The starting design was a nanobody that sat against a helix of the Vibrio UPF0102 protein VEZ01S_38_00600, using all three CDRs and part of its framework to cover that helix and the loops beside it.

Target sequence: MSLLNKLAIGHKYEAKAQRYLAKQGLDFIEKNFHAKCGEIDLIMKDKQEFVFVEVKYRKQQHYGSGVDAVSHSKQLKIKKTAMLWMMKNNLSPSHTYFRFDVISLSSDPEKVEWIQNAIVEG

Starting nanobody: QWQLVESGGGLVQAGGSLRLSCTASGFTGSLYLMGWYRQTAGNEREWVAFIDLDGITFYADSVKGRFTISRDNAKNTVYLQMNSLKPEDTAVYYCATLESYSRLDTSWGQGTPVTVSS

Here is the predicted structure of the unmutated complex.
């Protein structure tokens, strides 16, 4: 019951994030990419740029604050997993346009916080 | 300026083995990802195996159970032990590296031919 509800909730918010980003003009590539080194919730394409998206759900709004930063440990896993995804898809990271975004969703359908380039280094 | 130096390719009969090696000669640091691609004439290059700095390995489905990748971080060297070789493994094998997940420099070896005869 609890596991089934958690999976259903996860699919709901990933689908919501995908639809929101599609309305913003991004094309869907893949969801739920899993590897030994980590996972990527959603992979989109913004024109020539691949967008690796971390989807977060907040049951309640923080008191006026925006999307919290992804932890350093999680950022490393996301970066490693995105590199693997590109290499497995015959894309050289040094010759591929890409970025990392975070999208935060809540029970309020009108409260979507989308932070582009939320995970940047180098 | 550093470079990738590959060795170990050649001609082998089906069922045989080869061991490829690739050293980041002159590199002073740690390479995040090291691994191998292969390419046959007229086709896109395809990935074969990768190993990260922590020793976590990744294999293409076509080579799982037959190939083993390993690395020696002190020498910045990656090895590919290729067992139970099939004619379908015939390709030019390219060593490839990704320097870091923040500095996305990739480097490619010149390629080492592997021919598996029936």
């Amino acid at each position: 019951m609890s596991l089934l509800n958690k999976l259903a909730i996860g699919h709901k918010y990933e689908a919501k994030a995908q639809r929101y980003l599609a309305k913003q003009g991004l094309d869907f590539i893949e969801k739920n990419f899993h590897a030994k080194c980590g996972e990527i919730d959603l992979i989109m394409k913004d024109k020539q740029e691949f967008v690796f998206v971390e989807v977060k759900y907040r049951k309640q709004q923080h008191y006026g604050s925006g999307v919290d930063a992804v932890s350093h440990s999680k950022q490393l896993k996301i970066k490693k997993t995105a590199m693997l995804w590109m290499m497995k898809n015959n894309l050289s990271p040094s010759h591929t346009y890409f970025r990392f975004d975070v999208i935060s969703l809540s029970s309020d359908p009108e409260k979507v916080e989308w932070i582009q380039n939320a995970i940047v280094e180098g | 300026q550093w470079q990738l130096v590959e060795s170990g390719g050649g001609l082998v009969q089906a069922g045989g083995s080869l061991r490829l090696s690739c050293t980041a000669s002159g590199f002073t640091g740690s390479l995040y990802l090291m691994g191998w691609y292969r390419q046959t004439a007229g086709n896109e290059r395809e990935w074969v195996a990768f190993i990260d700095l922590d020793g976590i390995t990744f294999y293409a489905d076509s080579v799982k159970g037959r190939f083993t990748i390993s690395r020696d971080n002190a020498k910045n060297t990656v090895y590919l032990q290729m067992n139970s070789l099939k004619p379908e493994d015939t390709a030019v094998y390219y060593c490839a590296t990704l320097e870091s997940y923040s500095r996305l420099d990739t480097s490619w070896g010149q390629g080492t031919p592997v021919t598996v005869s029936s």

All structures and changes in binding described here were computed, not measured. Numbering runs sequentially along each chain and follows no antibody scheme.

The target helix presented a hydrophobic patch, M83, L84 and M87, bordered by lysines. Binder residues Y32, L33, Y37, F50, F58 and L98 covered the patch, while W47 and Y101 lay along the lysines and D54 formed a salt bridge with target K80. On one side, CDR2 met the target loop carrying K36 and C37. On the other, binder L104 and T106 in CDR3 engaged the target loop from S92 to S94.

The substitution I56->F, in CDR2, ranked worse than the starting design. The isoleucine had rested against target K36, and with the larger ring the nanobody could not be placed reliably, leaving no new contacts to interpret.

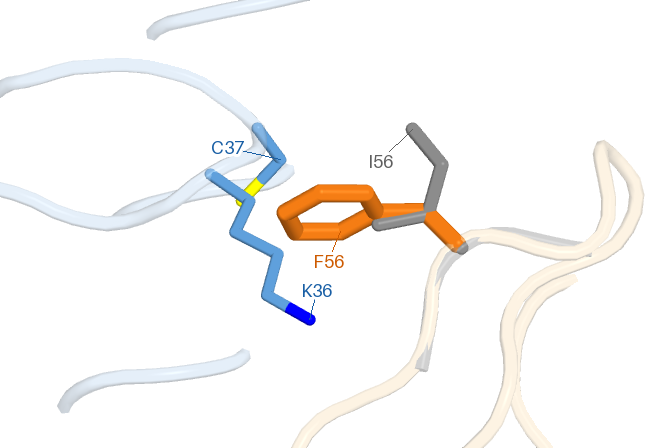
I56->F near target K36 and C37, with the variant laid onto the earlier design's pose, the old side chain in gray, the new one in orange and target residues in blue. Dashes in these pictures mark polar contacts in a single prediction; the text follows the consensus of the predictions, so the two can differ.

In CDR3, S102->R was predicted to diminish binding. The serine had only grazed target E121 and G122. An arginine might have paired with the glutamate, but the modelled complex was too uncertain to support such a bridge.

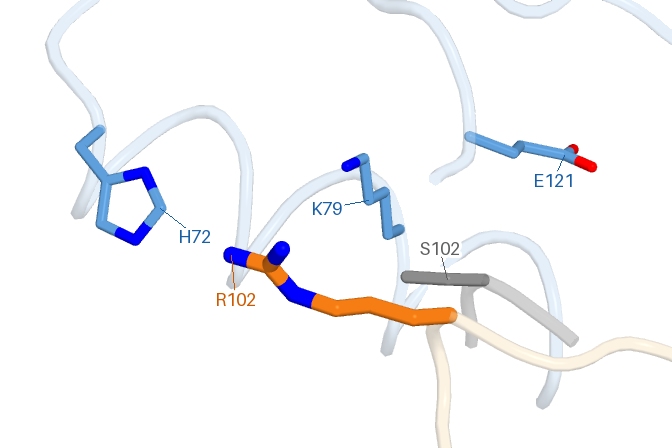
S102->R, shown with target H72, K79 and E121.

With T106->L, computed binding went down. The threonine had formed a hydrogen bond with target S92, which a leucine side chain cannot do. That loss may have contributed, although the variant gave no dependable geometry to check.

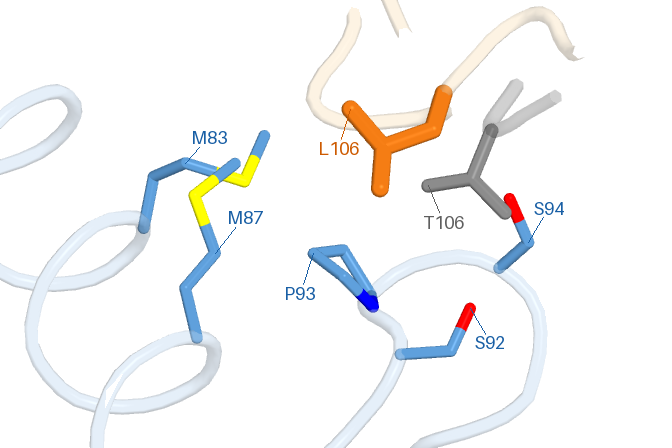
T106->L among target M83, M87, S92, P93 and S94.

Back in CDR2, I56->D was disfavored by the calculation. It put a short carboxylate where isoleucine had touched target K36, and the binding mode became uncertain. Nonpolar contact with the lysine's long stem may have been worth more than an opposite charge nearby.

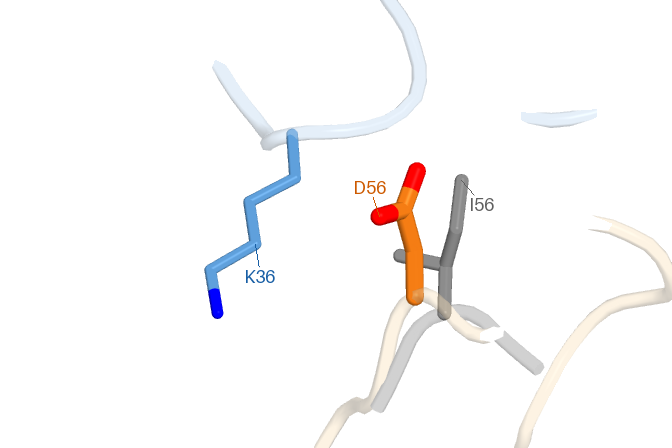
I56->D beside target K36.

The variant I56->E ranked below the starting design, which remained the parent sequence. Glutamate offered one more methylene of reach toward target K36 than aspartate, yet no well-defined complex emerged, suggesting that length alone had not been the difficulty.

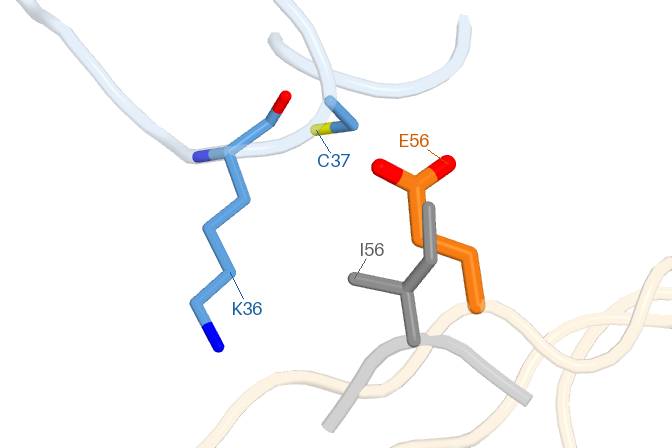
I56->E with target K36 and C37.

Two residues along, F58->Y was predicted to boost binding, and this variant became the parent sequence. The phenylalanine had contacted target C37 and L84, whereas the tyrosine kept L84 and lay against K36. Binder T106 also gained contact with target M87. A ring with a polar tip plausibly suited this boundary between the hydrophobic patch and a charged loop residue, though no hydrogen bond from the hydroxyl appeared.

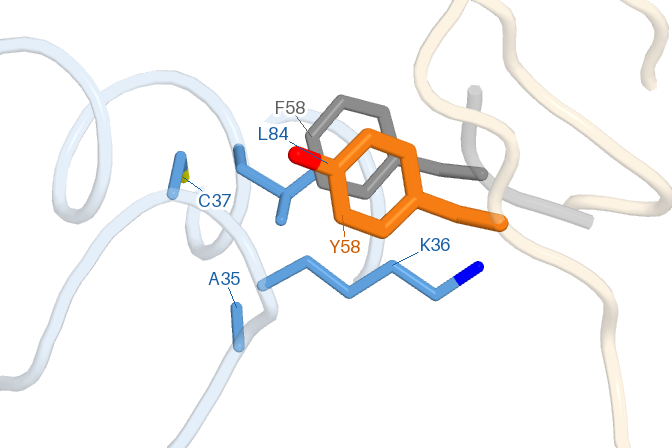
F58->Y, shown with target A35, K36, C37 and L84.

The CDR3 substitution L104->N was predicted to be tolerated, ranking about level with the parent sequence, and was not carried forward. Leucine had contacted target M83, P93, S94 and F98 and made a backbone-to-backbone hydrogen bond with S94, while asparagine merely brushed S94. Neighboring binder R103, however, gained a salt bridge to target E121 and settled against F98, hydrogen bonding to its backbone. Those gains may have offset the lost hydrophobic contact.

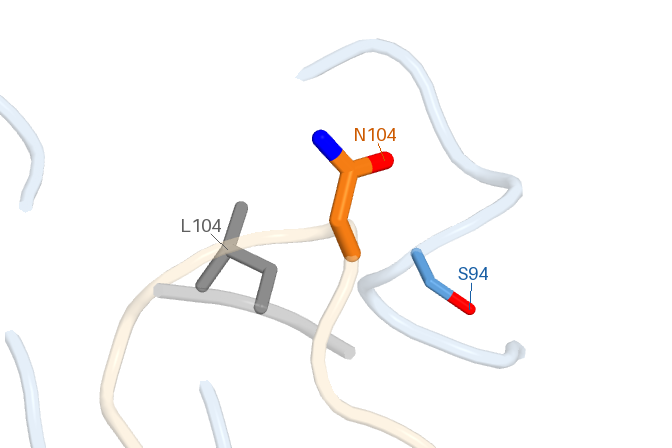
L104->N near target S94, with the old binder laid onto the new pose.

On the parent sequence containing Y58, I56->F sent computed binding sharply up and was kept. The ring reached both target K36 and C37, where isoleucine had met only K36. The salt bridge from binder D54 to target K80, absent in that parent, also returned. The same substitution had been disfavored alongside F58, so its value depended on the tyrosine, which perhaps positioned CDR2 to accommodate a second ring.

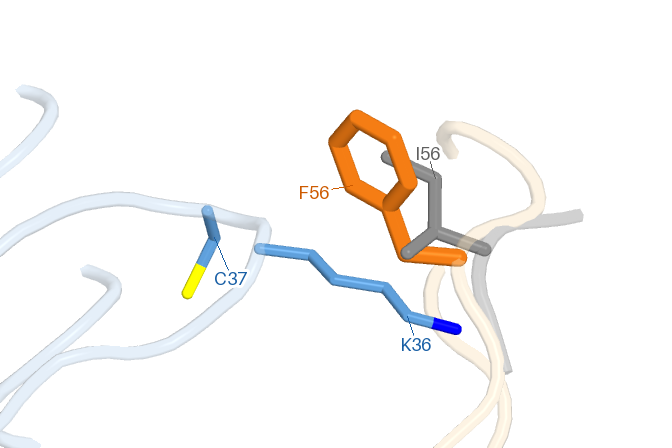
I56->F beside target K36 and C37.

At the base of CDR3, T97->I was predicted to be severely damaging. Threonine had made only marginal contact with target M87, and isoleucine made no persistent contact at all. Elsewhere, binder Y101 lost target K80, L104 lost S94, and T106 lost M87. The spread of these losses suggested that T97 helped set the shape of the loop.

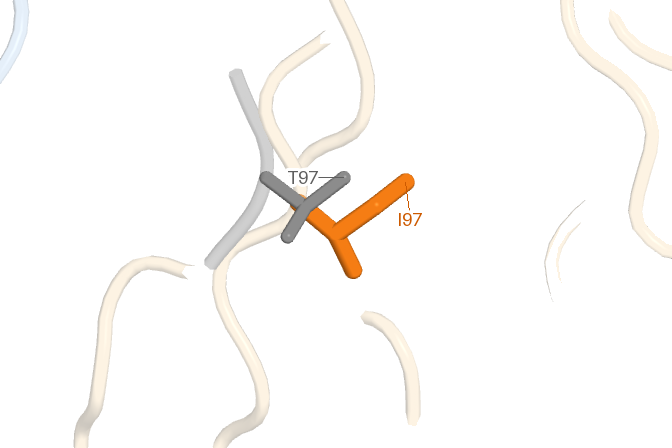
T97->I, with no target residue close enough to be drawn.

The substitution Y58->W ranked far worse than the parent sequence. Tyrosine had fitted against target K36 and L84, but with tryptophan the nanobody had no trustworthy placement. Since both phenylalanine and tyrosine had been accommodated here, the double ring was possibly too bulky.

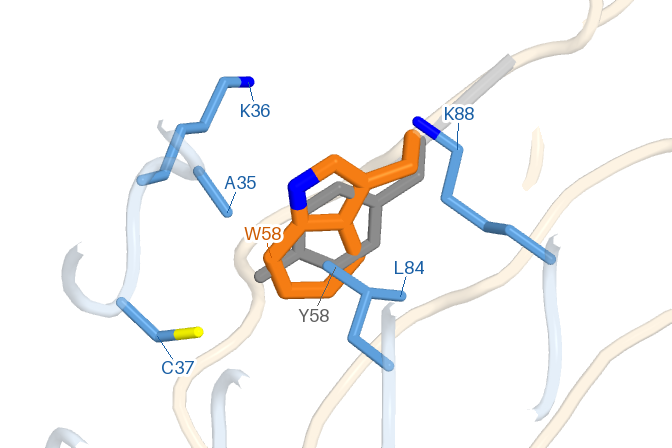
Y58->W among target A35, K36, C37, L84 and K88.

With D52->M in CDR2, computed binding fell steeply. The aspartate had scarcely reached target C37, whereas methionine lay against L84, and new contacts joined binder F50 to target L84 and binder Y58 to target K88. However, the bridge between binder D54 and target K80 was lost. The added packing may have come at the cost of a CDR2 arrangement that supported this charge pair.

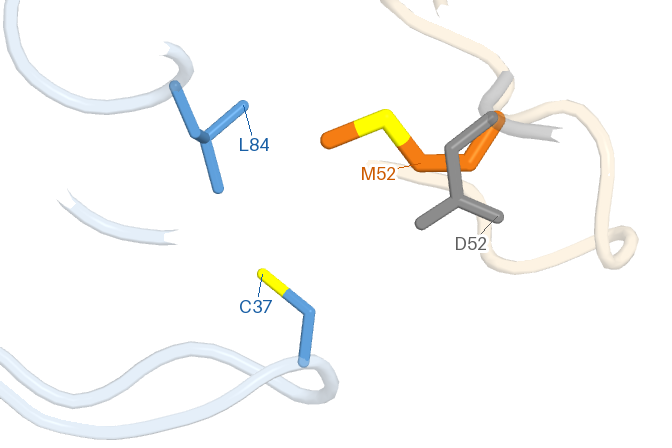
D52->M with target C37 and L84.

Nearby, F50->V was strongly disfavored by the calculation. The phenylalanine had covered target M87 and K88 on the central helix. Valine was probably too short to fill that space, although the variant's orientation was too uncertain to show this directly.

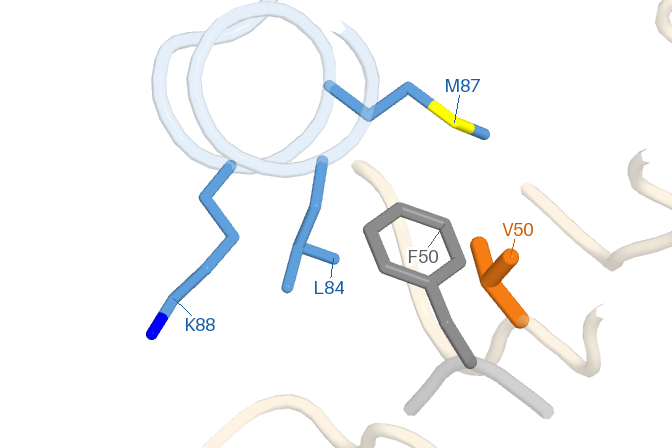
F50->V, shown with target L84, M87 and K88.

The variant T106->F was predicted to diminish binding greatly. Phenylalanine kept the threonine's contact with target M87 and added P93, but gave up the hydrogen bond to S92. Together with the leucine result, this suggested that the position called for a small hydrogen-bonding side chain, and that extra hydrophobic surface could not stand in for one.

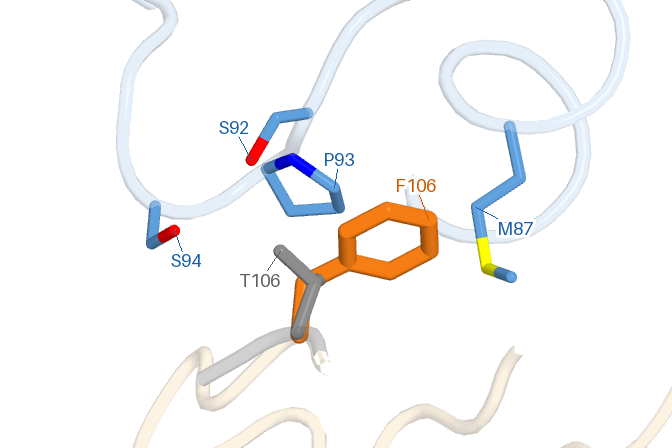
T106->F beside target M87, S92, P93 and S94.

In the same loop, L104->P was predicted to be advantageous and joined Y58 and F56 in the parent sequence. Proline retained the leucine's contacts with target M83 and P93 and dropped those with S94 and F98, while binder T106 gained a hydrogen bond to S94. Because proline restricts the backbone, it may have held CDR3 in a shape that served T106 better, despite covering less of the target itself.

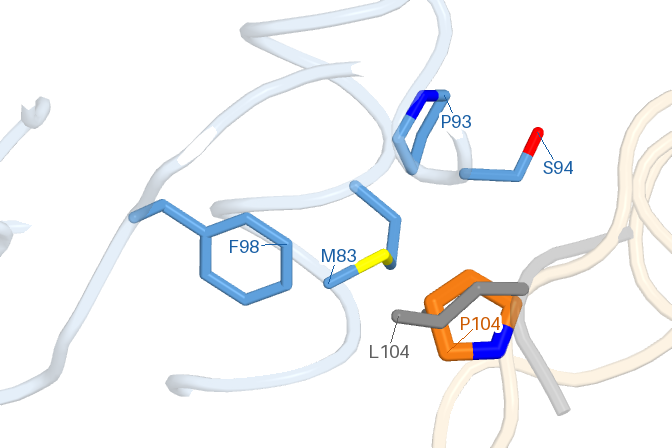
L104->P among target M83, P93, S94 and F98.

The substitution F56->Y left computed binding about the same, and phenylalanine stayed. Both rings lay against target K36 and C37, implying that the ring supplied the useful contact and the hydroxyl added little.

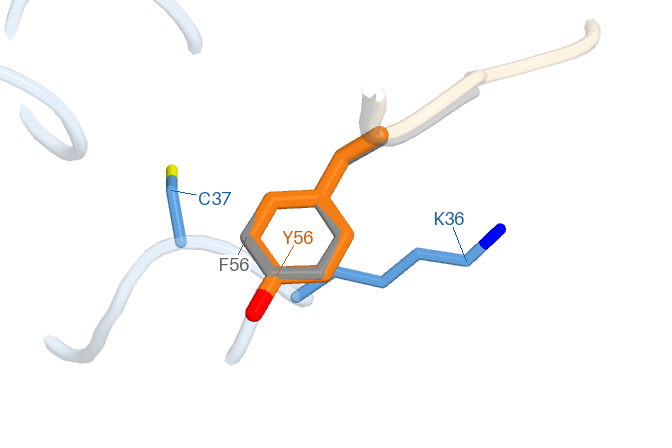
F56->Y with target K36 and C37.

In CDR1, Y32->W was neither favored nor disfavored by the calculation and was not adopted. Tyrosine had contacted target K80, and the larger indole reached M83 as well. Binder F50 gained target L84, but binder Y101 lost target L76, so contact seemed to have been redistributed without a net benefit.

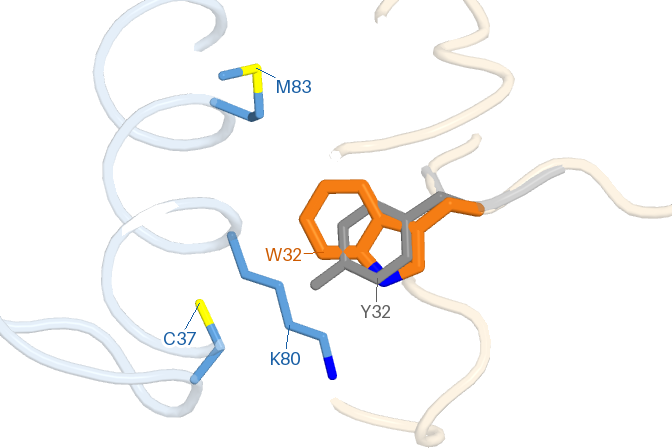
Y32->W, shown with target C37, K80 and M83.

The CDR3 variant Y101->Q ranked worse than the parent sequence. Tyrosine had stretched across target L76, K79 and K80, whereas glutamine found no lasting partner, and binder T106 lost its hydrogen bond to target S94. Binder Y32 and R103 gained hydrogen bonds to the backbones of target K80 and T96, respectively, and binder L98 reached target M87. These apparently did not make up for a broad ring lying along the helix.

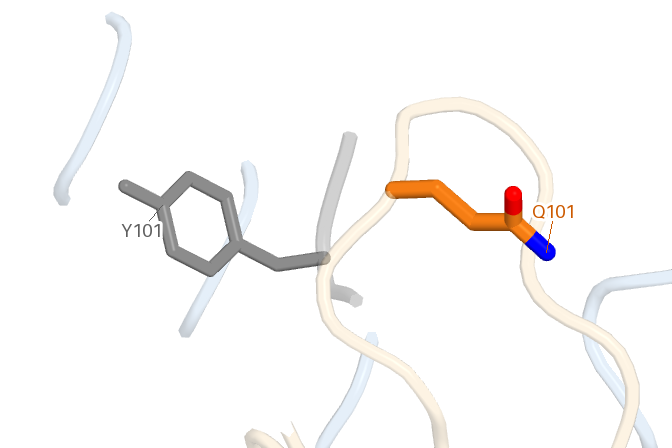
Y101->Q, with the old binder laid onto the new pose and no target residue near enough to be drawn.

The best design overall carried I56->F, F58->Y and L104->P. It ranked far better than the starting nanobody, and its interface was modelled with confidence.

Final nanobody: QWQLVESGGGLVQAGGSLRLSCTASGFTGSLYLMGWYRQTAGNEREWVAFIDLDGFTYYADSVKGRFTISRDNAKNTVYLQMNSLKPEDTAVYYCATLESYSRPDTSWGQGTPVTVSS

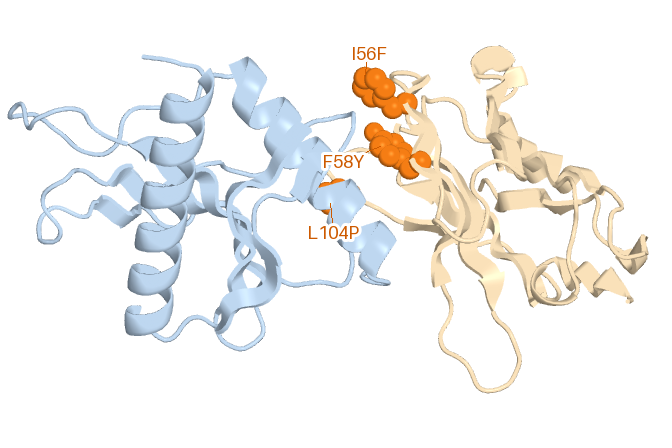
The whole final complex, with the target in pale blue, the binder in pale orange and the side chains that differ from the start as orange spheres.

Taken together, the predictions favored a binder that covered the target helix with aromatic and aliphatic side chains. Binder L33, Y37 and F50 gathered around target M87, L98 met M83, and W47 and Y101 lay along the flanking lysines. Rings were preferred to the smaller replacements at binder positions 50 and 101, while position 32 accepted tyrosine or tryptophan. Against the target's K36 loop, the calculation favored tyrosine at binder position 58 and, with that in place, phenylalanine or tyrosine at 56, along with an intact salt bridge from D54 to target K80. Against the target loop from S92 to S94, it favored proline at binder position 104 and the small, hydrogen-bonding threonine at 106.

The predictions argued against tryptophan at binder position 58, arginine at 102, large hydrophobic residues at 106, and acids at 56, though these acids were tried only alongside F58. They also favored leaving binder D52 and T97 alone. Both made little contact with the target, yet a hydrophobic replacement at either sharply lowered computed binding, probably by disturbing the loops that carried the interface.